# A nanobody against a Pseudomonas calcium-binding protein

This site on a calcium-binding protein from Pseudomonas mixes hydrophobic strands with loops bearing aspartates and asparagines. A binder has to cover the nonpolar surface while compensating any polar groups it takes out of water. All structures and binding effects described here are computed predictions, not measurements.

Target sequence: MATINGNNNANTLTGGAPADTLNGQGGNDTLDGGAGNDLLIGGRGNDTYRFGLGYGADVVDNSGGTNNDVDVIALISINASDIRLYRIGNDLVLTLLASGETLTVSQYFLDADHAIDRTSELNLPIDNR

Starting nanobody: QVQLVESGGGSVQAGGSLRLSCAASGNIDSIRILGWFRQAPGKEREGVAALRIGLGSTYYADSVKGRFTVSLDNAKNTVYLQMNSLKPEDTALYYCAAGEVFPLSGTLSPEVYDYWGQGTQVTVSA

Predicted structure:
Amino acid sequence: MATINGNNNANTLTGGAPADTLNGQGGNDTLDGGAGNDLLIGGRGNDTYRFGLGYGADVVDNSGGTNNDVDVIALISINASDIRLYRIGNDLVLTLLASGETLTVSQYFLDADHAIDRTSELNLPIDNR
Amino acid sequence: QVQLVESGGGSVQAGGSLRLSCAASGNIDSIRILGWFRQAPGKEREGVAALRIGLGSTYYADSVKGRFTVSLDNAKNTVYLQMNSLKPEDTALYYCAAGEVFPLSGTLSPEVYDYWGQGTQVTVSA
Repeated sequence: MATINGNNNANTLTGGAPADTLNGQGGNDTLDGGAGNDLLIGGRGNDTYRFGLGYGADVVDNSGGTNNDVDVIALISINASDIRLYRIGNDLVLTLLASGETLTVSQYFLDADHAIDRTSELNLPIDNR
Repeated sequence: QVQLVESGGGSVQAGGSLRLSCAASGNIDSIRILGWFRQAPGKEREGVAALRIGLGSTYYADSVKGRFTVSLDNAKNTVYLQMNSLKPEDTALYYCAAGEVFPLSGTLSPEVYDYWGQGTQVTVSA
């Protein structure tokens, strides 16, 4: 288990095979936990969290940003039809259907900008209807 | 590669309605976010509405809330923008956009969008 810290500049943080903690701090960061069950903390700035097959069960803590931040998940070689989205408590859980691996966005639904129309189910990918 | 083709633009009097369409084709399986942007002459392109794939949630610029509705027809791979109670200040070239990243925030920011249509003109007369 390693803790990998960035600084207030744009950083690219890459974990290894073990469970790692990646903390981008400030700046526009790219966080790639690699294999293992990783904790990804973007911090302030526009952050990119990478995820795909073989990445294990990762957790994103995107609480350090502001209303104006542009934070994204980059799904690597994963089609929209290959995933399922769940709400568990206030967490958003993205599940890869082929492997059961997950990316959990901690407390995603506490942010007012993430409100879901209560009549909407978490929808299937665009090509599954 | 994803291609986006807008249609449905035109001229309408204030208070009227239009529905814009955006047909998506190509490698659309990678798309996570769909959005509508607009650019009036001499102004910067601004985000109008967005729809998150999978979650189905929508987001709107304050200037259009309650008047515009974004929706998706999965069977036709077509996203719509229903524009009601149109005002002259809605006059602009409207662009459809699609992104491959899954946005956690900044859904109306152009930087989360990878593919753009050519635009369809909407003109609202007083």

Numbering is sequential along each chain and follows no antibody scheme. Each variant is built on, and compared with, the best design so far.

## CDR3 along the target strand

Variant 1 changes binder glycine 56 to phenylalanine and glycine 106 to alanine, and the modelled interface deteriorates. Gly56 in CDR2 has no stable contact, and Gly106 in CDR3 only grazes target Asp69 and Val70. The variant cannot be placed reliably, and the contacts do not explain why.

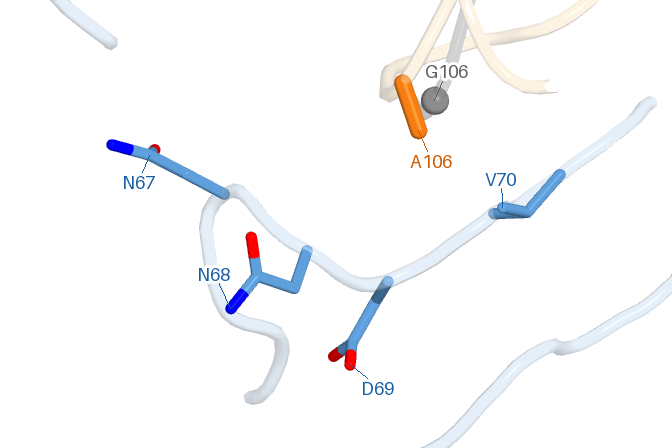
Binder glycine 106 to alanine, with the old residue gray, the new one orange, and target residues including Asp69 and Val70 blue. Dashes in these pictures mark polar contacts in a single prediction; a bond that most other predictions lack is treated as absent in the text.

Variant 2, leucine 104 to phenylalanine with serine 109 to valine, also makes the modelled interface deteriorate. Binder Leu104 nestles among target Tyr49, Asn62, Asp71, Ile73, Val105 and Tyr108, while binder Ser109 is peripheral. The new pose is uncertain. A rigid ring may fit this pocket poorly, but neither mutation is tested alone.

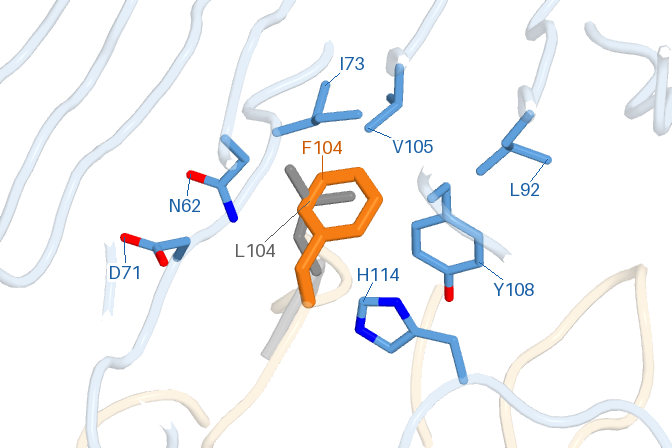
Binder leucine 104 to phenylalanine, overlaid on the earlier pose beside target Ile73, Val105 and Tyr108.

With serine 105 to aspartate alone, the modelled interface of variant 3 deteriorates. Binder Ser105 hydrogen-bonds to target Asp71 and the backbone of target Asp69. No dependable pose emerges, plausibly because these acidic neighbours repel the added carboxylate.

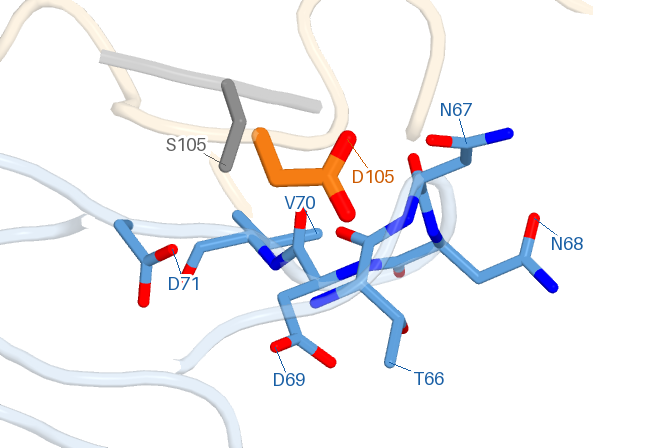
Binder serine 105 to aspartate, overlaid on the earlier pose beside target Asp69 and Asp71.

Variant 4 changes proline 103 to aspartate, and the modelled interface deteriorates. Binder Pro103 merely brushes target Asp71 and Val72, yet replacing it leaves the pose unresolved. Proline may brace CDR3, and a negative charge may be unwelcome here too.

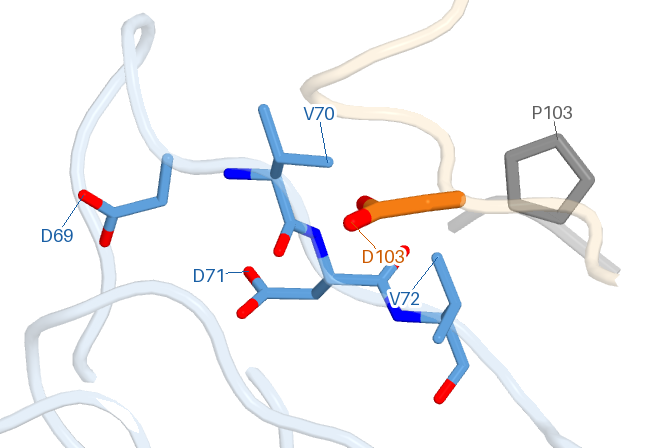
Binder proline 103 to aspartate, overlaid on the earlier pose beside target Asp71 and Val72.

## CDR3 and its neighbouring loops

Variant 5 combines aspartate 29 to arginine, isoleucine 31 to methionine, isoleucine 53 to leucine and leucine 104 to phenylalanine. The modelled interface deteriorates, with no reliable placement. In CDR1, Asp29 rests against target Asn79 and shares a backbone hydrogen bond with target Ala80, whereas both isoleucines make only glancing contact. Phenylalanine in the leucine pocket is again a suspect, though unproven.

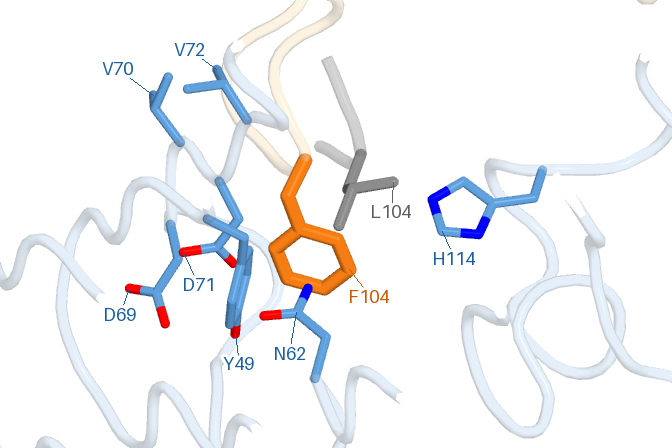
Binder leucine 104 to phenylalanine, overlaid on the earlier pose beside target Tyr49, Asp71 and His114.

Pairing arginine 32 to valine with proline 103 to arginine in variant 6 makes the modelled interface deteriorate. Arg32 in CDR1 lies against target Leu75 and Ala80 and hydrogen-bonds to the backbone of target Ile78. The new contacts are uncertain. Valine may lack the necessary reach, or losing the proline may loosen CDR3.

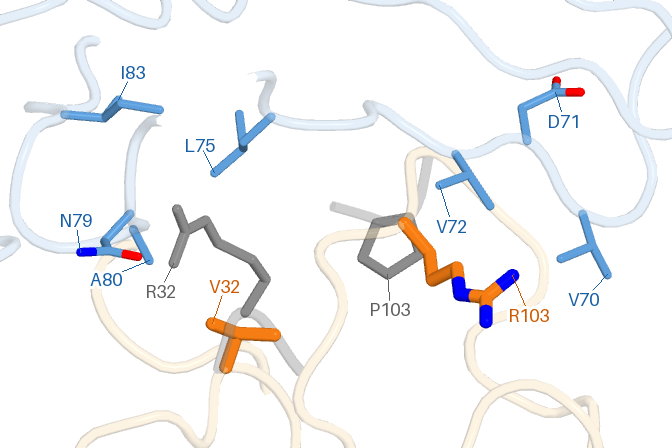
Binder arginine 32 to valine and proline 103 to arginine, with target Asp71, Val72, Leu75 and Ala80.

Variant 7 carries leucine 34 to isoleucine, proline 103 to leucine, leucine 104 to glycine and glutamate 111 to tyrosine. Its modelled interface deteriorates, and no clear pose forms. Glycine would empty the pocket that binder Leu104 fills, and tyrosine could disrupt the hydrogen bond from binder Glu111 to target Asn46. The individual costs cannot be separated.

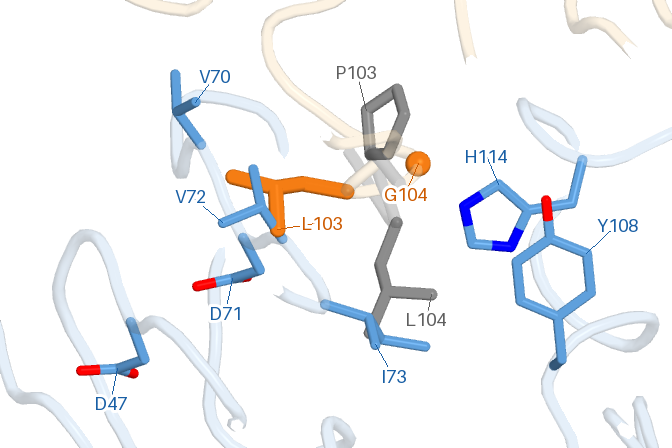
Binder leucine 104 to glycine and proline 103 to leucine, overlaid on the earlier pose beside target Val72, Ile73 and Tyr108.

Variant 8 introduces leucine 55 to tyrosine, tyrosine 59 to proline, leucine 104 to glutamine and serine 105 to threonine. The modelled interface deteriorates, leaving the placement in doubt. Leu55 in CDR2 originally meets target Leu85 and Leu122. Tyrosine could disturb that packing, proline could distort the backbone, and glutamine brings a polar amide to a largely hydrophobic pocket.

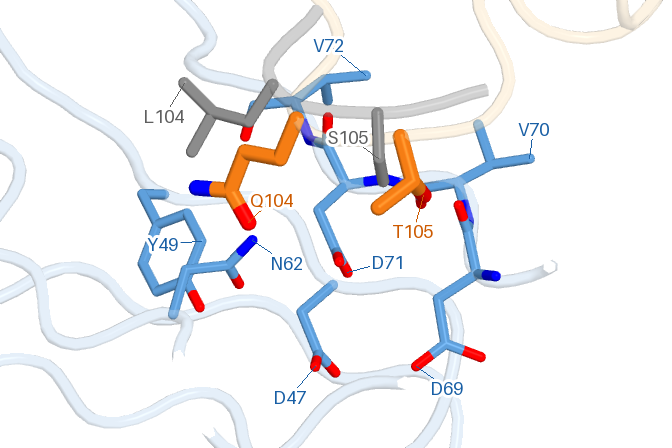
Binder leucine 104 to glutamine and serine 105 to threonine, overlaid on the earlier pose beside target Tyr49, Asp69 and Asp71.

With isoleucine 53 to arginine, serine 105 to histidine, glutamate 111 to asparagine and valine 112 to phenylalanine, the modelled interface of variant 9 deteriorates. These mutations enlarge two marginal contact residues and put the hydrogen bonds of binder Ser105 and Glu111 at risk. Without a trustworthy pose, the cause stays open.

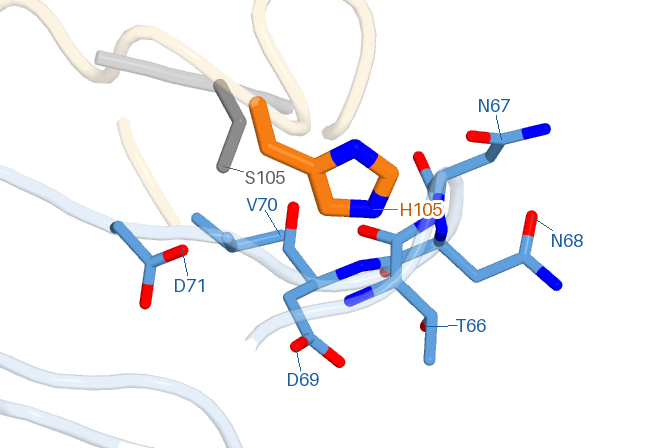
Binder serine 105 to histidine, overlaid on the earlier pose beside target Asp69, Val70 and Asp71.

Variant 10 changes leucine 34 to phenylalanine, leucine 55 to alanine, tyrosine 59 to phenylalanine and phenylalanine 102 to methionine. The modelled interface deteriorates and the pose is unsettled. Binder Phe102 covers target Ile73, Leu85 and Leu92, and binder Leu55 shares the Leu85 contact. Replacing both may thin the cover over this hydrophobic patch.

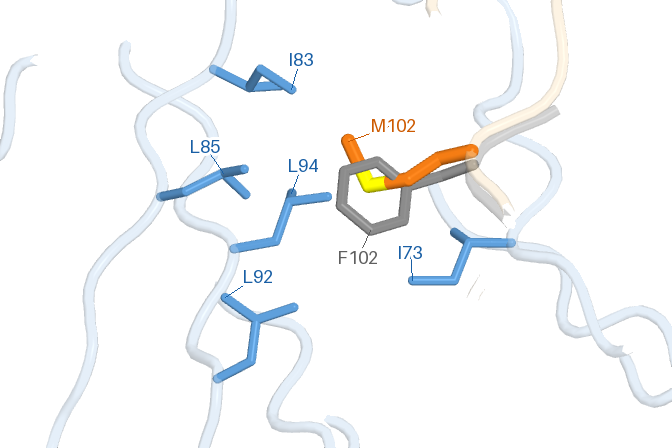
Binder phenylalanine 102 to methionine, with target Ile73, Leu85 and Leu92.

In variant 11, arginine 32 to tyrosine alone improves the modelled interface greatly. Binder Tyr32 keeps arginine's contacts with target Leu75, Ile78 and Ala80. It adds packing against target Asn79 and Ile83, plus hydrogen bonds to the backbone of target Asn79 and Ala80. A ring tipped with a hydroxyl probably suits this mix of nonpolar side chains and accessible backbone. Although binder Leu104 loses contact with target Asn62, this becomes the best design so far.

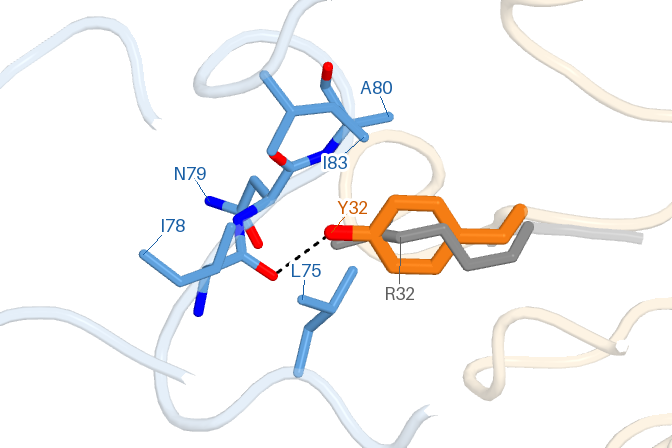
Binder arginine 32 to tyrosine, with target Leu75, Ile78, Asn79, Ala80 and Ile83.

## The acidic loops and the hydrophobic face

Variant 12 adds serine 105 to histidine and serine 109 to valine to the Tyr32 design, and the modelled interface deteriorates sharply. Binder His105 gains contacts with target Asn62, Gly65, Asp111 and His114, while binder Val109 and Ser57 settle against target Val70 and Ile116, respectively. Of Ser105's hydrogen bonds, however, only the backbone pairing with target Asp71 survives. The added contacts bring no net benefit, perhaps because histidine is too bulky here.

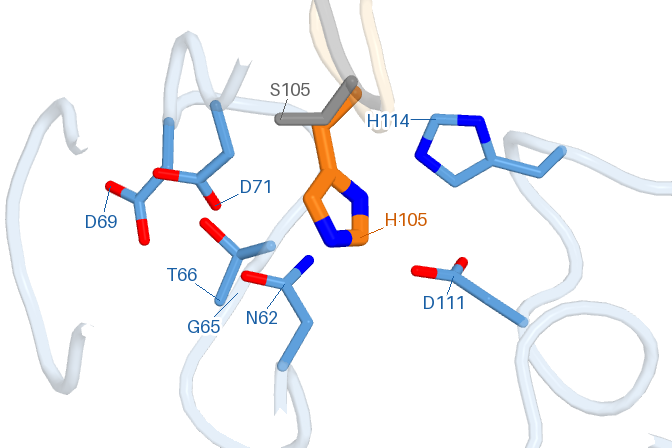
Binder serine 105 to histidine, with target Asn62, Asp71, Asp111 and His114.

Phenylalanine 102 to glycine, the sole mutation in variant 13, makes the modelled interface deteriorate severely. No convincing pose remains. Glycine removes the ring covering target Ile73, Leu85 and Leu92, and its flexibility may also unsettle the backbone pairing with target Ile73.

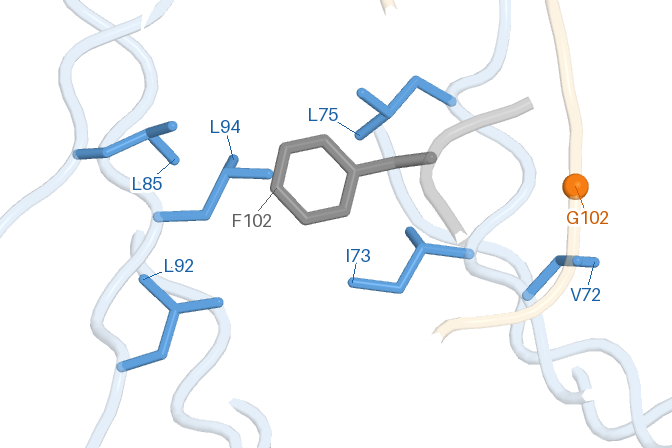
Binder phenylalanine 102 to glycine, overlaid on the earlier pose beside target Ile73, Leu85 and Leu92.

Variant 14 changes tyrosine 32 to isoleucine and leucine 104 to glutamine. The modelled interface deteriorates greatly, and the binder's position becomes unclear. Isoleucine lacks a hydroxyl to offer the target backbone, and glutamine is costly to bury beside target Ile73 and Val105. Either or both could be responsible.

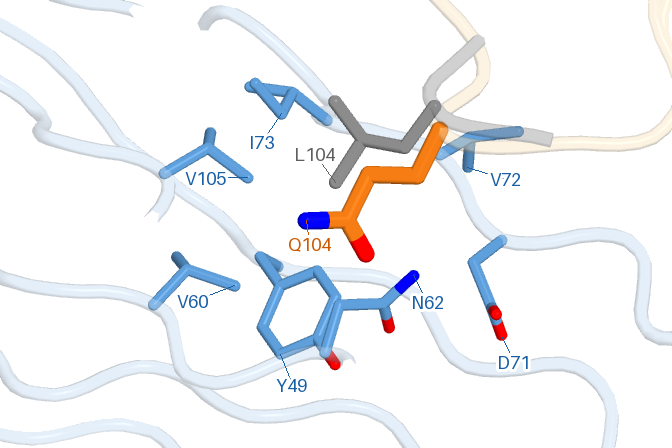
Binder leucine 104 to glutamine, overlaid on the earlier pose beside target Tyr49, Ile73 and Val105.

With glycine 54 to valine and serine 105 to asparagine, the modelled interface of variant 15 improves. In CDR2, where glycine hardly reaches the target, Val54 now sits against target Ala80, Ile83 and Leu85. Binder Asn105 keeps hydrogen bonds to target Asp71 but loses the one to target Asp69. The added hydrophobic packing is a plausible cause, though it is not isolated. Both mutations carry forward alongside Tyr32.

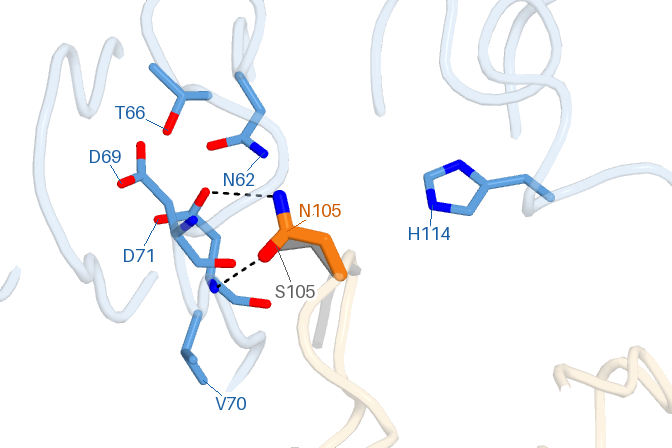
Binder serine 105 to asparagine, with target Asn62, Asp69 and Asp71.

Variant 16 brings arginine 52 to lysine, asparagine 105 to serine, threonine 107 to tryptophan and proline 110 to glutamate. The modelled interface improves. Binder Trp107 lies against target Asp113 and His114, where threonine has no lasting contact, so its broad ring may usefully extend the interface. Binder Lys52 trades arginine's hydrogen bond with target Tyr108 for one to the backbone of target Asp113. Binder Ser105 regains the backbone of target Asp69, and position 110 still has no steady partner. All four mutations are kept, and none can take sole credit.

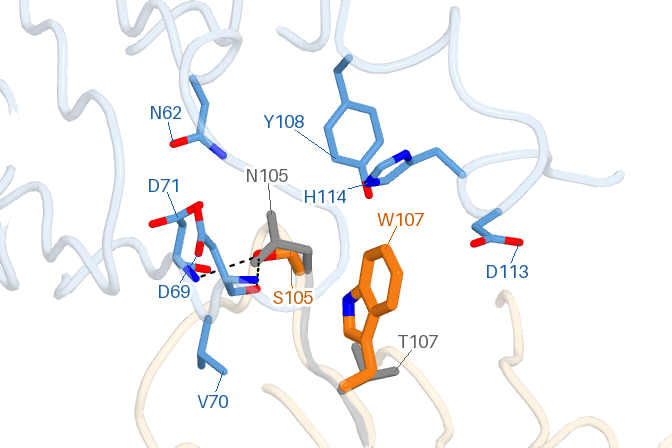
Binder asparagine 105 to serine and threonine 107 to tryptophan, with target Asp69, Asp71, Asp113 and His114.

## The whole interface

Variant 16 is the best design overall, with a confidently modelled interface that improves greatly on the start. Its new residues are Tyr32, Lys52, Val54, Trp107 and Glu110.

Final sequence: QVQLVESGGGSVQAGGSLRLSCAASGNIDSIYILGWFRQAPGKEREGVAALKIVLGSTYYADSVKGRFTVSLDNAKNTVYLQMNSLKPEDTALYYCAAGEVFPLSGWLSEEVYDYWGQGTQVTVSA

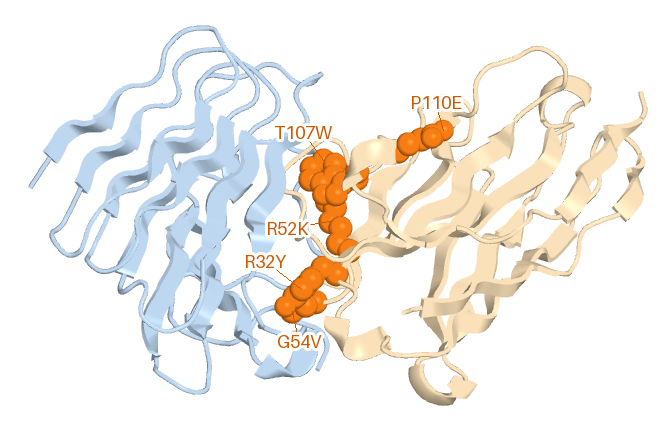
The final complex, with the target pale blue, the binder pale orange and side chains that differ from the start as orange spheres.

The predictions favor a CDR3 that pairs its backbone with target Asp71 and Ile73, laying aromatic Phe102 on the hydrophobic face and aliphatic Leu104 in the adjoining pocket. They also favor keeping binder Pro103 and a small, neutral hydrogen-bonding residue, serine or asparagine, at 105. In CDR1, Tyr32 gives the clearest single predicted gain. Binder Val54 and Trp107 extend the packing, although each is supported only in combination.

The predictions disfavor aspartate at binder positions 103 and 105 and glycine at 102. Less certainly, since these mutations always come with others, they also disfavor histidine at 105, valine or isoleucine at 32, and phenylalanine, glycine or glutamine at 104.